# Mutating a nanobody against a GRAM domain-containing protein

The target is a GRAM domain-containing protein from Methanomicrobiales.

Target sequence: MESLQEDEQIIVQDTGKSDFFGKGTLYLTTRRLVFEVGEGGLLSRSTETRIDQPVESISSFSAAGRRILVVHFEGNMEPSTLHIDNPEKWETAIRSVMVMSGGT

Starting nanobody, numbered sequentially along its chain: QVQLVESGGGLVQAGGSLRLSCAASGYTSEKWVFGWFRQAPGKEREGVAAMGPDVTFTLYADSVKGRFTISRDKGKNTVYLQMDSLKPEDTATYYCAAARVKNKPLYTLQWGQGTQVTVSS

Modelled complex:
Amino acid sequence: MESLQEDEQIIVQDTGKSDFFGKGTLYLTTRRLVFEVGEGGLLSRSTETRIDQPVESISSFSAAGRRILVVHFEGNMEPSTLHIDNPEKWETAIRSVMVMSGGT
Amino acid sequence: QVQLVESGGGLVQAGGSLRLSCAASGYTSEKWVFGWFRQAPGKEREGVAAMGPDVTFTLYADSVKGRFTISRDKGKNTVYLQMDSLKPEDTATYYCAAARVKNKPLYTLQWGQGTQVTVSS
Repeated sequence: MESLQEDEQIIVQDTGKSDFFGKGTLYLTTRRLVFEVGEGGLLSRSTETRIDQPVESISSFSAAGRRILVVHFEGNMEPSTLHIDNPEKWETAIRSVMVMSGGT
Repeated sequence: QVQLVESGGGLVQAGGSLRLSCAASGYTSEKWVFGWFRQAPGKEREGVAAMGPDVTFTLYADSVKGRFTISRDKGKNTVYLQMDSLKPEDTATYYCAAARVKNKPLYTLQWGQGTQVTVSS
């Protein structure tokens, strides 16, 4: 993940799978949730961002089973279903970022 | 339901230390994220530190990293903010806040009443 802002830090990252976008890497930062797919070869690094949403745009999130995180974003009709290890860790992390931002 | 009471504020010289406490009452066995906030006169309230129920994640504002430490007691519903190397710009009312990890209202925080910290130069 190469587009970090100056004060932005990665909180959690792990490889996973999106039902729509396939295999990739999920990142939670101090500002946003990002899912990148694709990798280059040994000498070429190429990824495509498929999810890049500010934490403020998350309208709901939940662990749905042992390896499934379901996230709704404002304006999207369908949830993002992500297959990721330890989805309860992701719930805690997302809530912690929200608290730090002074949610209501 | 859940009530949060801050204590430990006071007057301290620059370079000094204070430890704030946030006692939660009415707390059930549900998992909570706790946060510390501060508000200086004429400024917006800002997040200072946050931590989850299992201490796996702690977050700090850049302005306090390396100087402030959030912690909690394992057997008590008490959250602490250790403030070291205090500066005059840390002067503010400090608030404790909490949210359930699985809170259905996404942005509902429970707030304390605040404790004053004044750092003299």

Every structure here is a computed model, and every outcome is predicted rather than measured.

## The CDR2 and CDR3 loops

Q: The first step makes V55G/T56E in the binder's CDR2, where neither original residue keeps contact with the target. What happens?

A: Predicted affinity rises, and this design becomes the reference, the best so far and the basis for further mutations. G55 stays clear, while E56 grazes target T92 and S96. New contacts elsewhere, including a salt bridge from binder K102 to target E88, may contribute, but neither mutation can be credited alone.

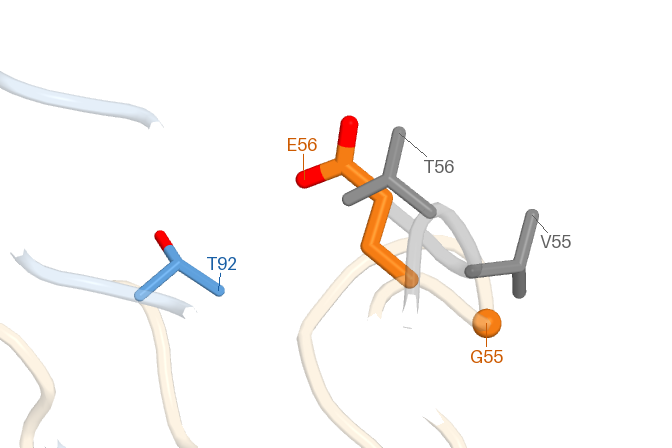
V55G/T56E beside target T92, with old side chains gray, new ones orange and target residues blue. These views use one predicted model apiece and draw its polar contacts as dashes; only those that persist from model to model count as bonds in the text.

Q: Binder A99 in CDR3 rests against target R95. What does A99Q do?

A: The prediction is essentially unchanged, so the reference stands. Glutamine keeps the packing and adds a hydrogen bond to R95, which may only repay the cost of taking polar groups out of water.

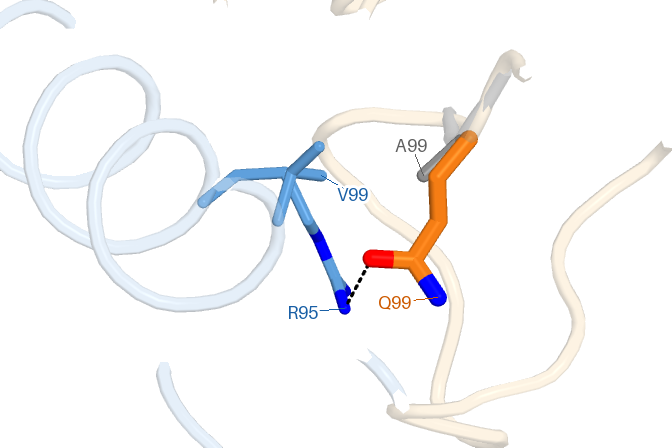
A99Q with target R95 and V99.

Q: Binder P105 in CDR3 only brushes target S59. How does P105V fare?

A: It comes out far behind in the prediction. Valine finds no lasting contact and the binder shifts, gaining contacts elsewhere but pulling its V33 off target R95, S96 and V99. Proline's rigid ring may hold the loop in a useful shape.

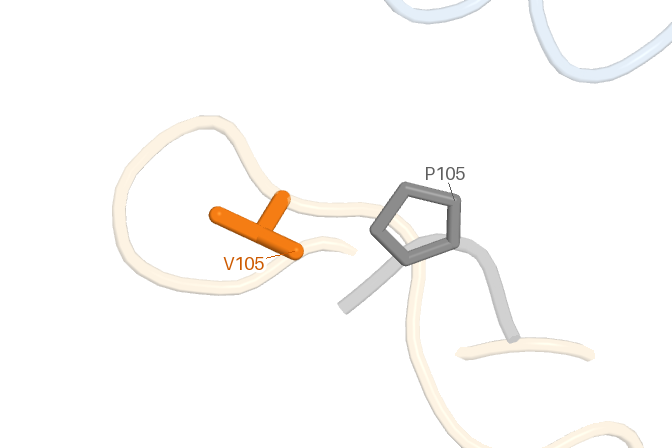
P105V, with no target residue near enough to draw.

Q: Binder G55 in CDR2 and Y107 in CDR3 have no stable contacts in the reference, while N103 makes a backbone hydrogen bond to target R95. What follows from G55D/N103S/Y107R?

A: Predicted binding holds level, and the mutations are not kept. D55 stays free, and S103 preserves the backbone bond. R107 lies against target E56 and hydrogen-bonds to the backbone of target E56 and I58, while binder A50 leaves target V99. Gains and losses may cancel.

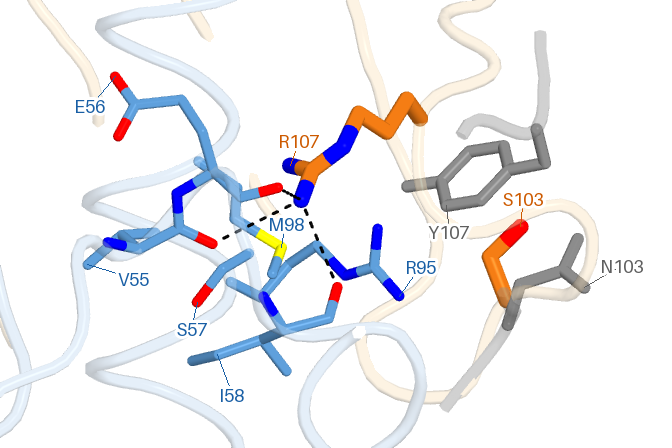
N103S and Y107R with target V55 through I58, R95 and M98.

Q: P105R puts a long, charged side chain where the binder's proline skims target S59. What is the effect?

A: Predicted affinity falls. Arginine has no steady partner, and the binder shifts as it did with valine, again losing its V33 packing. Such different replacements causing similar changes suggests that the loss of proline is what matters.

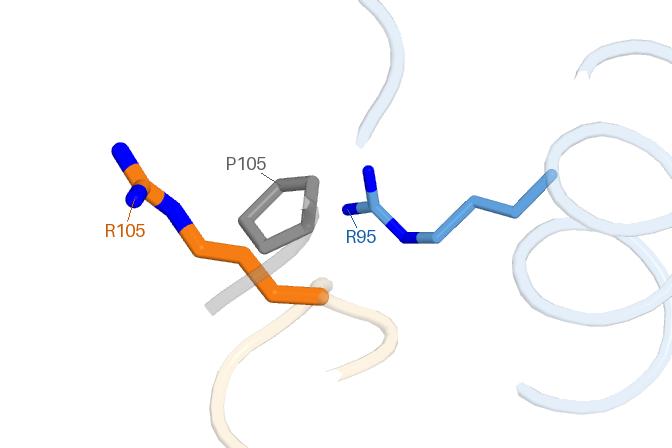
P105R with target R95.

## CDR2 and its surroundings

Q: Binder L59 in CDR2 nestles among target I11, S96, V97 and M100. How does L59Y compare with the reference?

A: It is predicted to diminish binding sharply. The complex cannot be modelled with confidence, so the new contacts are unknown. Tyrosine is probably too bulky, or its hydroxyl too polar, for this mostly hydrophobic patch.

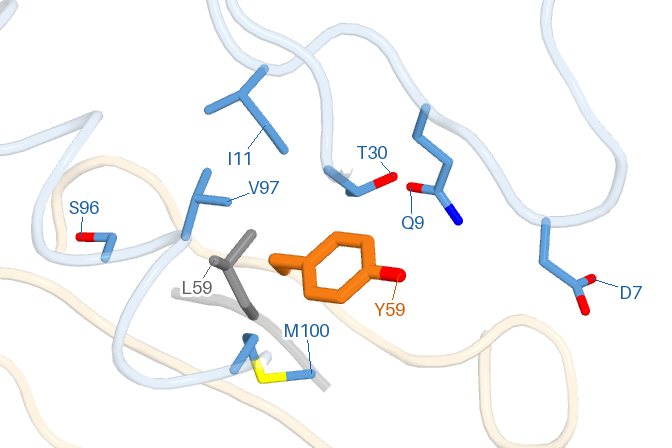
L59Y with nearby target residues, including I11, S96, V97 and M100.

Q: Binder P53 in CDR2 lightly touches target T92. What comes of P53I?

A: The prediction shows a tie, and the reference stays. Isoleucine makes no lasting contact. Binder A50 loses target V99 and binder K102 loses its salt bridge to target E88, which suggests that these contacts count for little here.

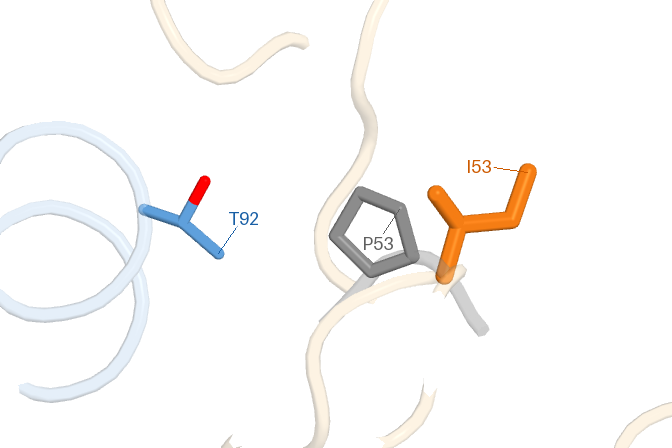
P53I beside target T92.

Q: Binder F34 (CDR1), G52 (CDR2) and L106 (CDR3) graze target V99, S96 and T104, respectively. What does F34Y/G52D/L106V do?

A: The design comes out behind in the prediction. Y34 and V106 lack steady contacts, and D52 still only brushes S96. The contacts lost with P53I go again, as does the packing of binder F57 on target T92. A partly buried charge at position 52 could be costly, but this step cannot single out a cause.

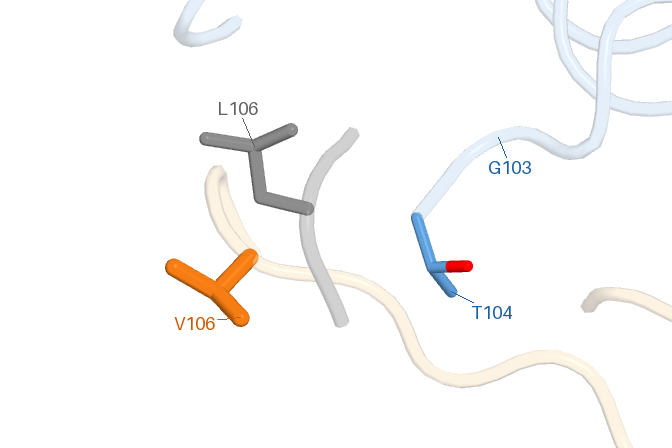
L106V with target G103 and T104.

Q: In CDR2, binder A50 sits against target V99 and M100, and binder G52 skims target S96. In CDR3, N103 has its backbone bond to target R95. What about A50V/G52S/N103D?

A: The combination is predicted to boost binding and becomes the reference. V50 covers target S96 as well as V99 and M100, S52 grazes target T92 and S96, and D103 keeps the backbone bond. Binder E56 gains a salt bridge to target K89, while binder K102 loses its bridge to target E88. Valine plausibly fills space against the target helix, although its share is not isolated.

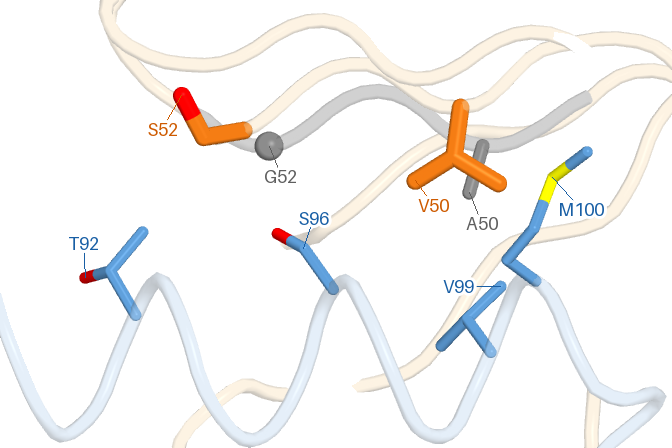
A50V and G52S with target T92, S96, V99 and M100.

Q: Binder L106 in CDR3 now has no regular partner on the target. Does L106R change anything?

A: Predicted affinity stays about the same, and leucine is retained. Arginine finds no partner either, probably remaining in solvent.

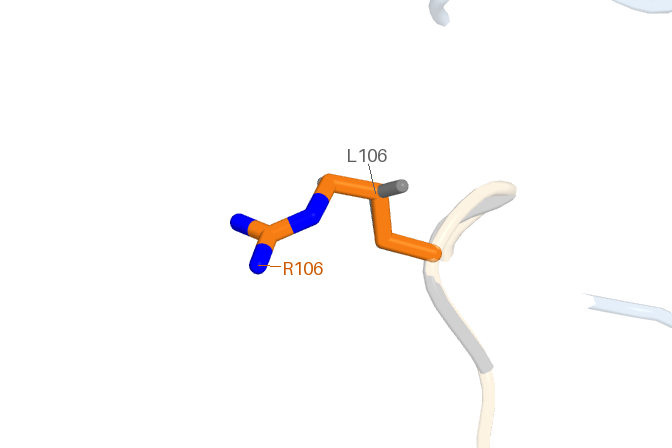
L106R, with no target residue within drawing range.

Q: Binder V50 contacts target S96, V99 and M100, while K104 in CDR3 makes a backbone hydrogen bond to target R95. How does V50A/K104P fare?

A: Predicted affinity drops. A50 reaches only M100, and P104 merely brushes R95. Binder P105 gains contact with target I58, but binder L59 loses target S96. Either mutation could be responsible, since alanine fills less space and proline cannot donate a backbone hydrogen bond.

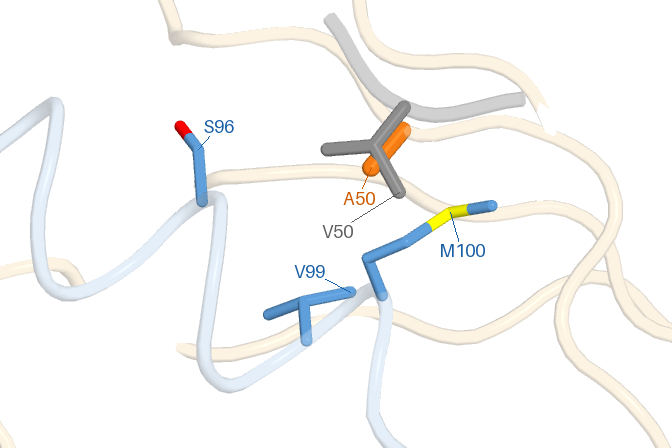
V50A with target S96, V99 and M100.

Q: V50G alone removes the binder side chain lying against target S96, V99 and M100. What results?

A: Predicted affinity falls steeply. Glycine scarcely reaches M100, and binder F57 loses target I11. This isolated mutation supports the idea that position 50 needs some hydrophobic bulk against the helix.

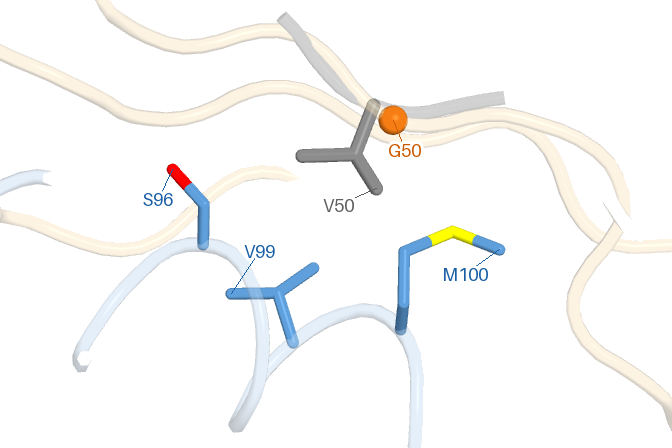
V50G with target S96, V99 and M100.

## The loops around target T92 and R95

Q: In CDR3, binder A99 now just grazes target V99, while L106 and T108 have no stable contacts. What does A99Q/L106R/T108D do?

A: It draws level in the prediction and is not carried forward. Q99 hydrogen-bonds to target R95 and lies against R95 and V99. R106 bonds to the backbone of target E56 and forms a salt bridge with target E74. D108 stays free, and binder V101 loses target T92. The added polar contacts may be too exposed to water to pay off.

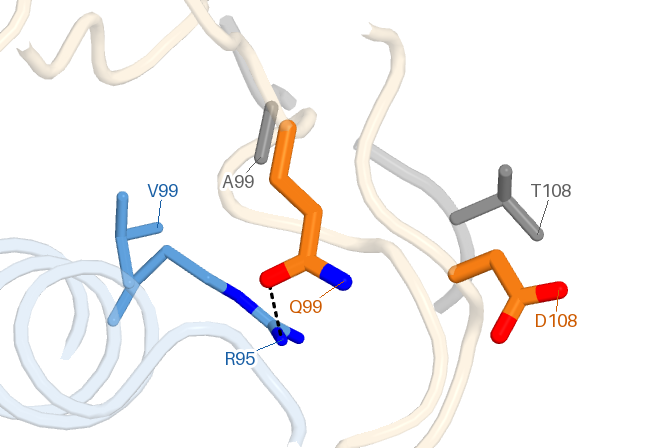
A99Q and T108D with target R95 and V99.

Q: Binder P53 in CDR2 now rests on target T92. How does P53S compare?

A: It comes out ahead in the prediction and becomes the reference. Serine has no steady target contact, so the contacts do not explain the gain. Since isoleucine made no difference earlier, the loop may prefer a small polar residue here.

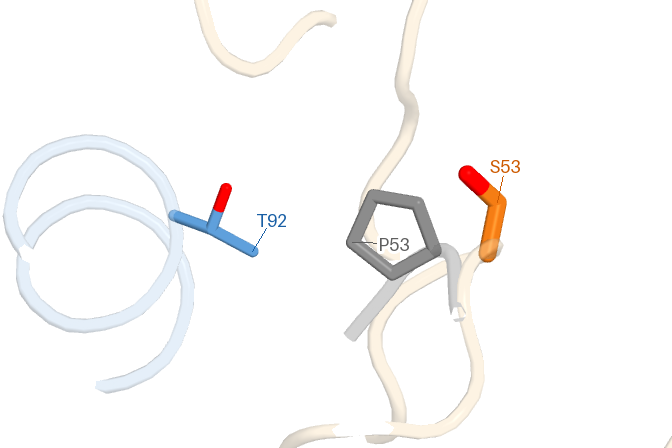
P53S beside target T92.

Q: Binder F57 in CDR2 lies across target I11, K89, T92 and A93. Binder Y107 now packs against target R95 and M98 and hydrogen-bonds to the M98 backbone. What follows from F57W/Y107D?

A: The pair is predicted to diminish binding. W57 keeps the old contacts, adding target V12 and a hydrogen bond to the K89 backbone. D107 hardly reaches R95, and binder V101 and D103 lose their backbone bonds to that residue. Removing tyrosine may loosen CDR3, though tryptophan could share the blame.

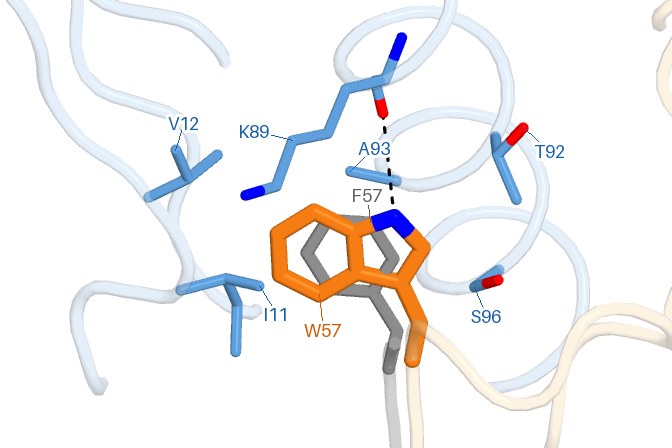
F57W with target I11, V12, K89, T92, A93 and S96.

Q: With S53 in place, binder A99 still skims target V99. What does A99Q do in this setting?

A: Predicted binding barely moves, so alanine stays. Glutamine again packs against target R95 and hydrogen-bonds to it, perhaps adding little because the CDR3 backbone already holds that arginine.

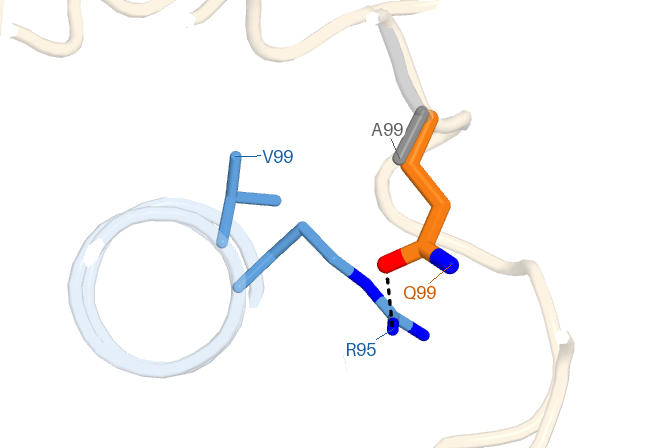
A99Q beside target R95 and V99.

Q: Binder L106 still lacks a lasting target contact. How does L106R fare on this reference?

A: The prediction is again about even, and the mutation is set aside. Arginine makes no steady contact, consistent with a position that contributes little directly.

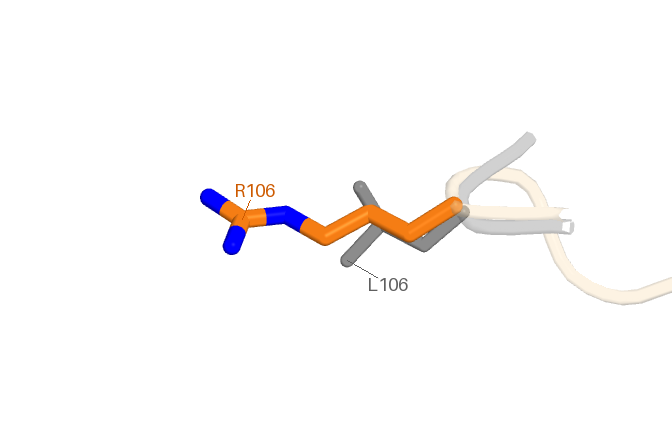
L106R, with no target residue close enough to show.

Q: Binder S53 and T108 have no regular target partners, and binder A99 brushes target V99. What comes of S53D/A99Q/T108D?

A: Predicted affinity is much the same, leaving the reference in place. Q99 repeats its packing and hydrogen bond with target R95. Neither aspartate engages the target, so their charges are probably accommodated by water.

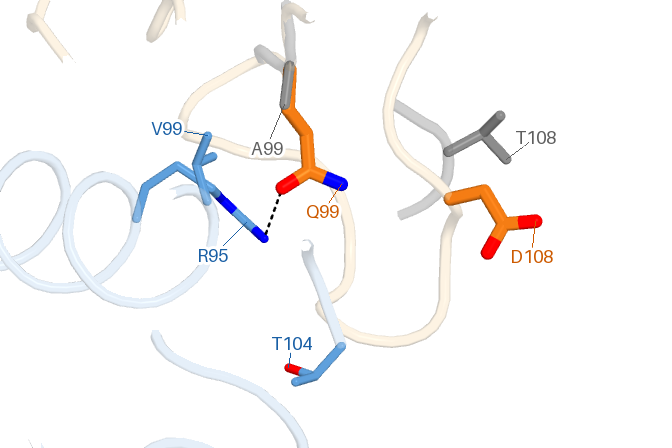
A99Q and T108D with target R95, V99 and T104.

## The whole interface

The best design overall carries A50V/G52S/P53S/V55G/T56E/N103D. It comes out far ahead of the starting nanobody in the prediction, and its interface is modelled with confidence.

Final sequence: QVQLVESGGGLVQAGGSLRLSCAASGYTSEKWVFGWFRQAPGKEREGVAVMSSDGEFTLYADSVKGRFTISRDKGKNTVYLQMDSLKPEDTATYYCAAARVKDKPLYTLQWGQGTQVTVSS

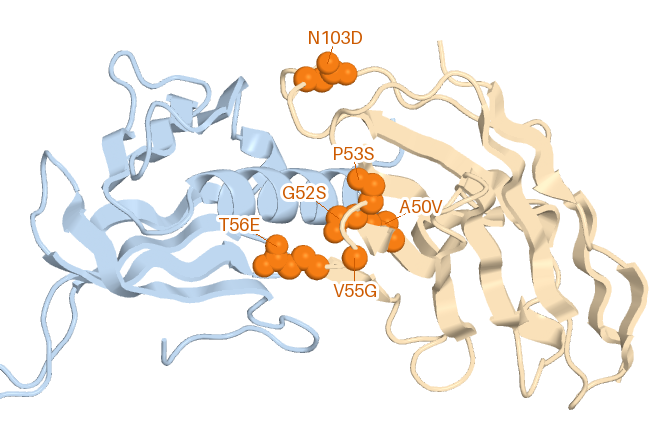
The final complex, with the target pale blue, the binder pale orange and side chains that differ from the start as orange spheres.

The predictions favor a closely fitted hydrophobic surface against the target's helical stretch from K89 to M100. Binder V33, F37, V50, F57, L59 and L109 supply it, with F57 and L59 also reaching target I11. Valine is the preferred residue of those tried at position 50, and leucine at 59.

In CDR3, the models favor backbone hydrogen bonds from R100, V101 and D103 to target R95, with proline at 105 and probably tyrosine at 107 supporting the loop. Position 103 keeps its bond as asparagine, serine or aspartate. Around this core, binder E56 and K102 pair with the opposite charges of target K89 and E91, and binder K65 hydrogen-bonds to target Q9. A small polar residue appears to suit binder position 53.

The predictions argue against glycine at binder position 50, tyrosine at 59 and replacing P105. F34Y/G52D/L106V, V50A/K104P and F57W/Y107D are disfavored as combinations. Extra polar contacts from binder positions 99 and 106 bring no clear predicted benefit, so preserving the hydrophobic fit and the shape of CDR3 comes first.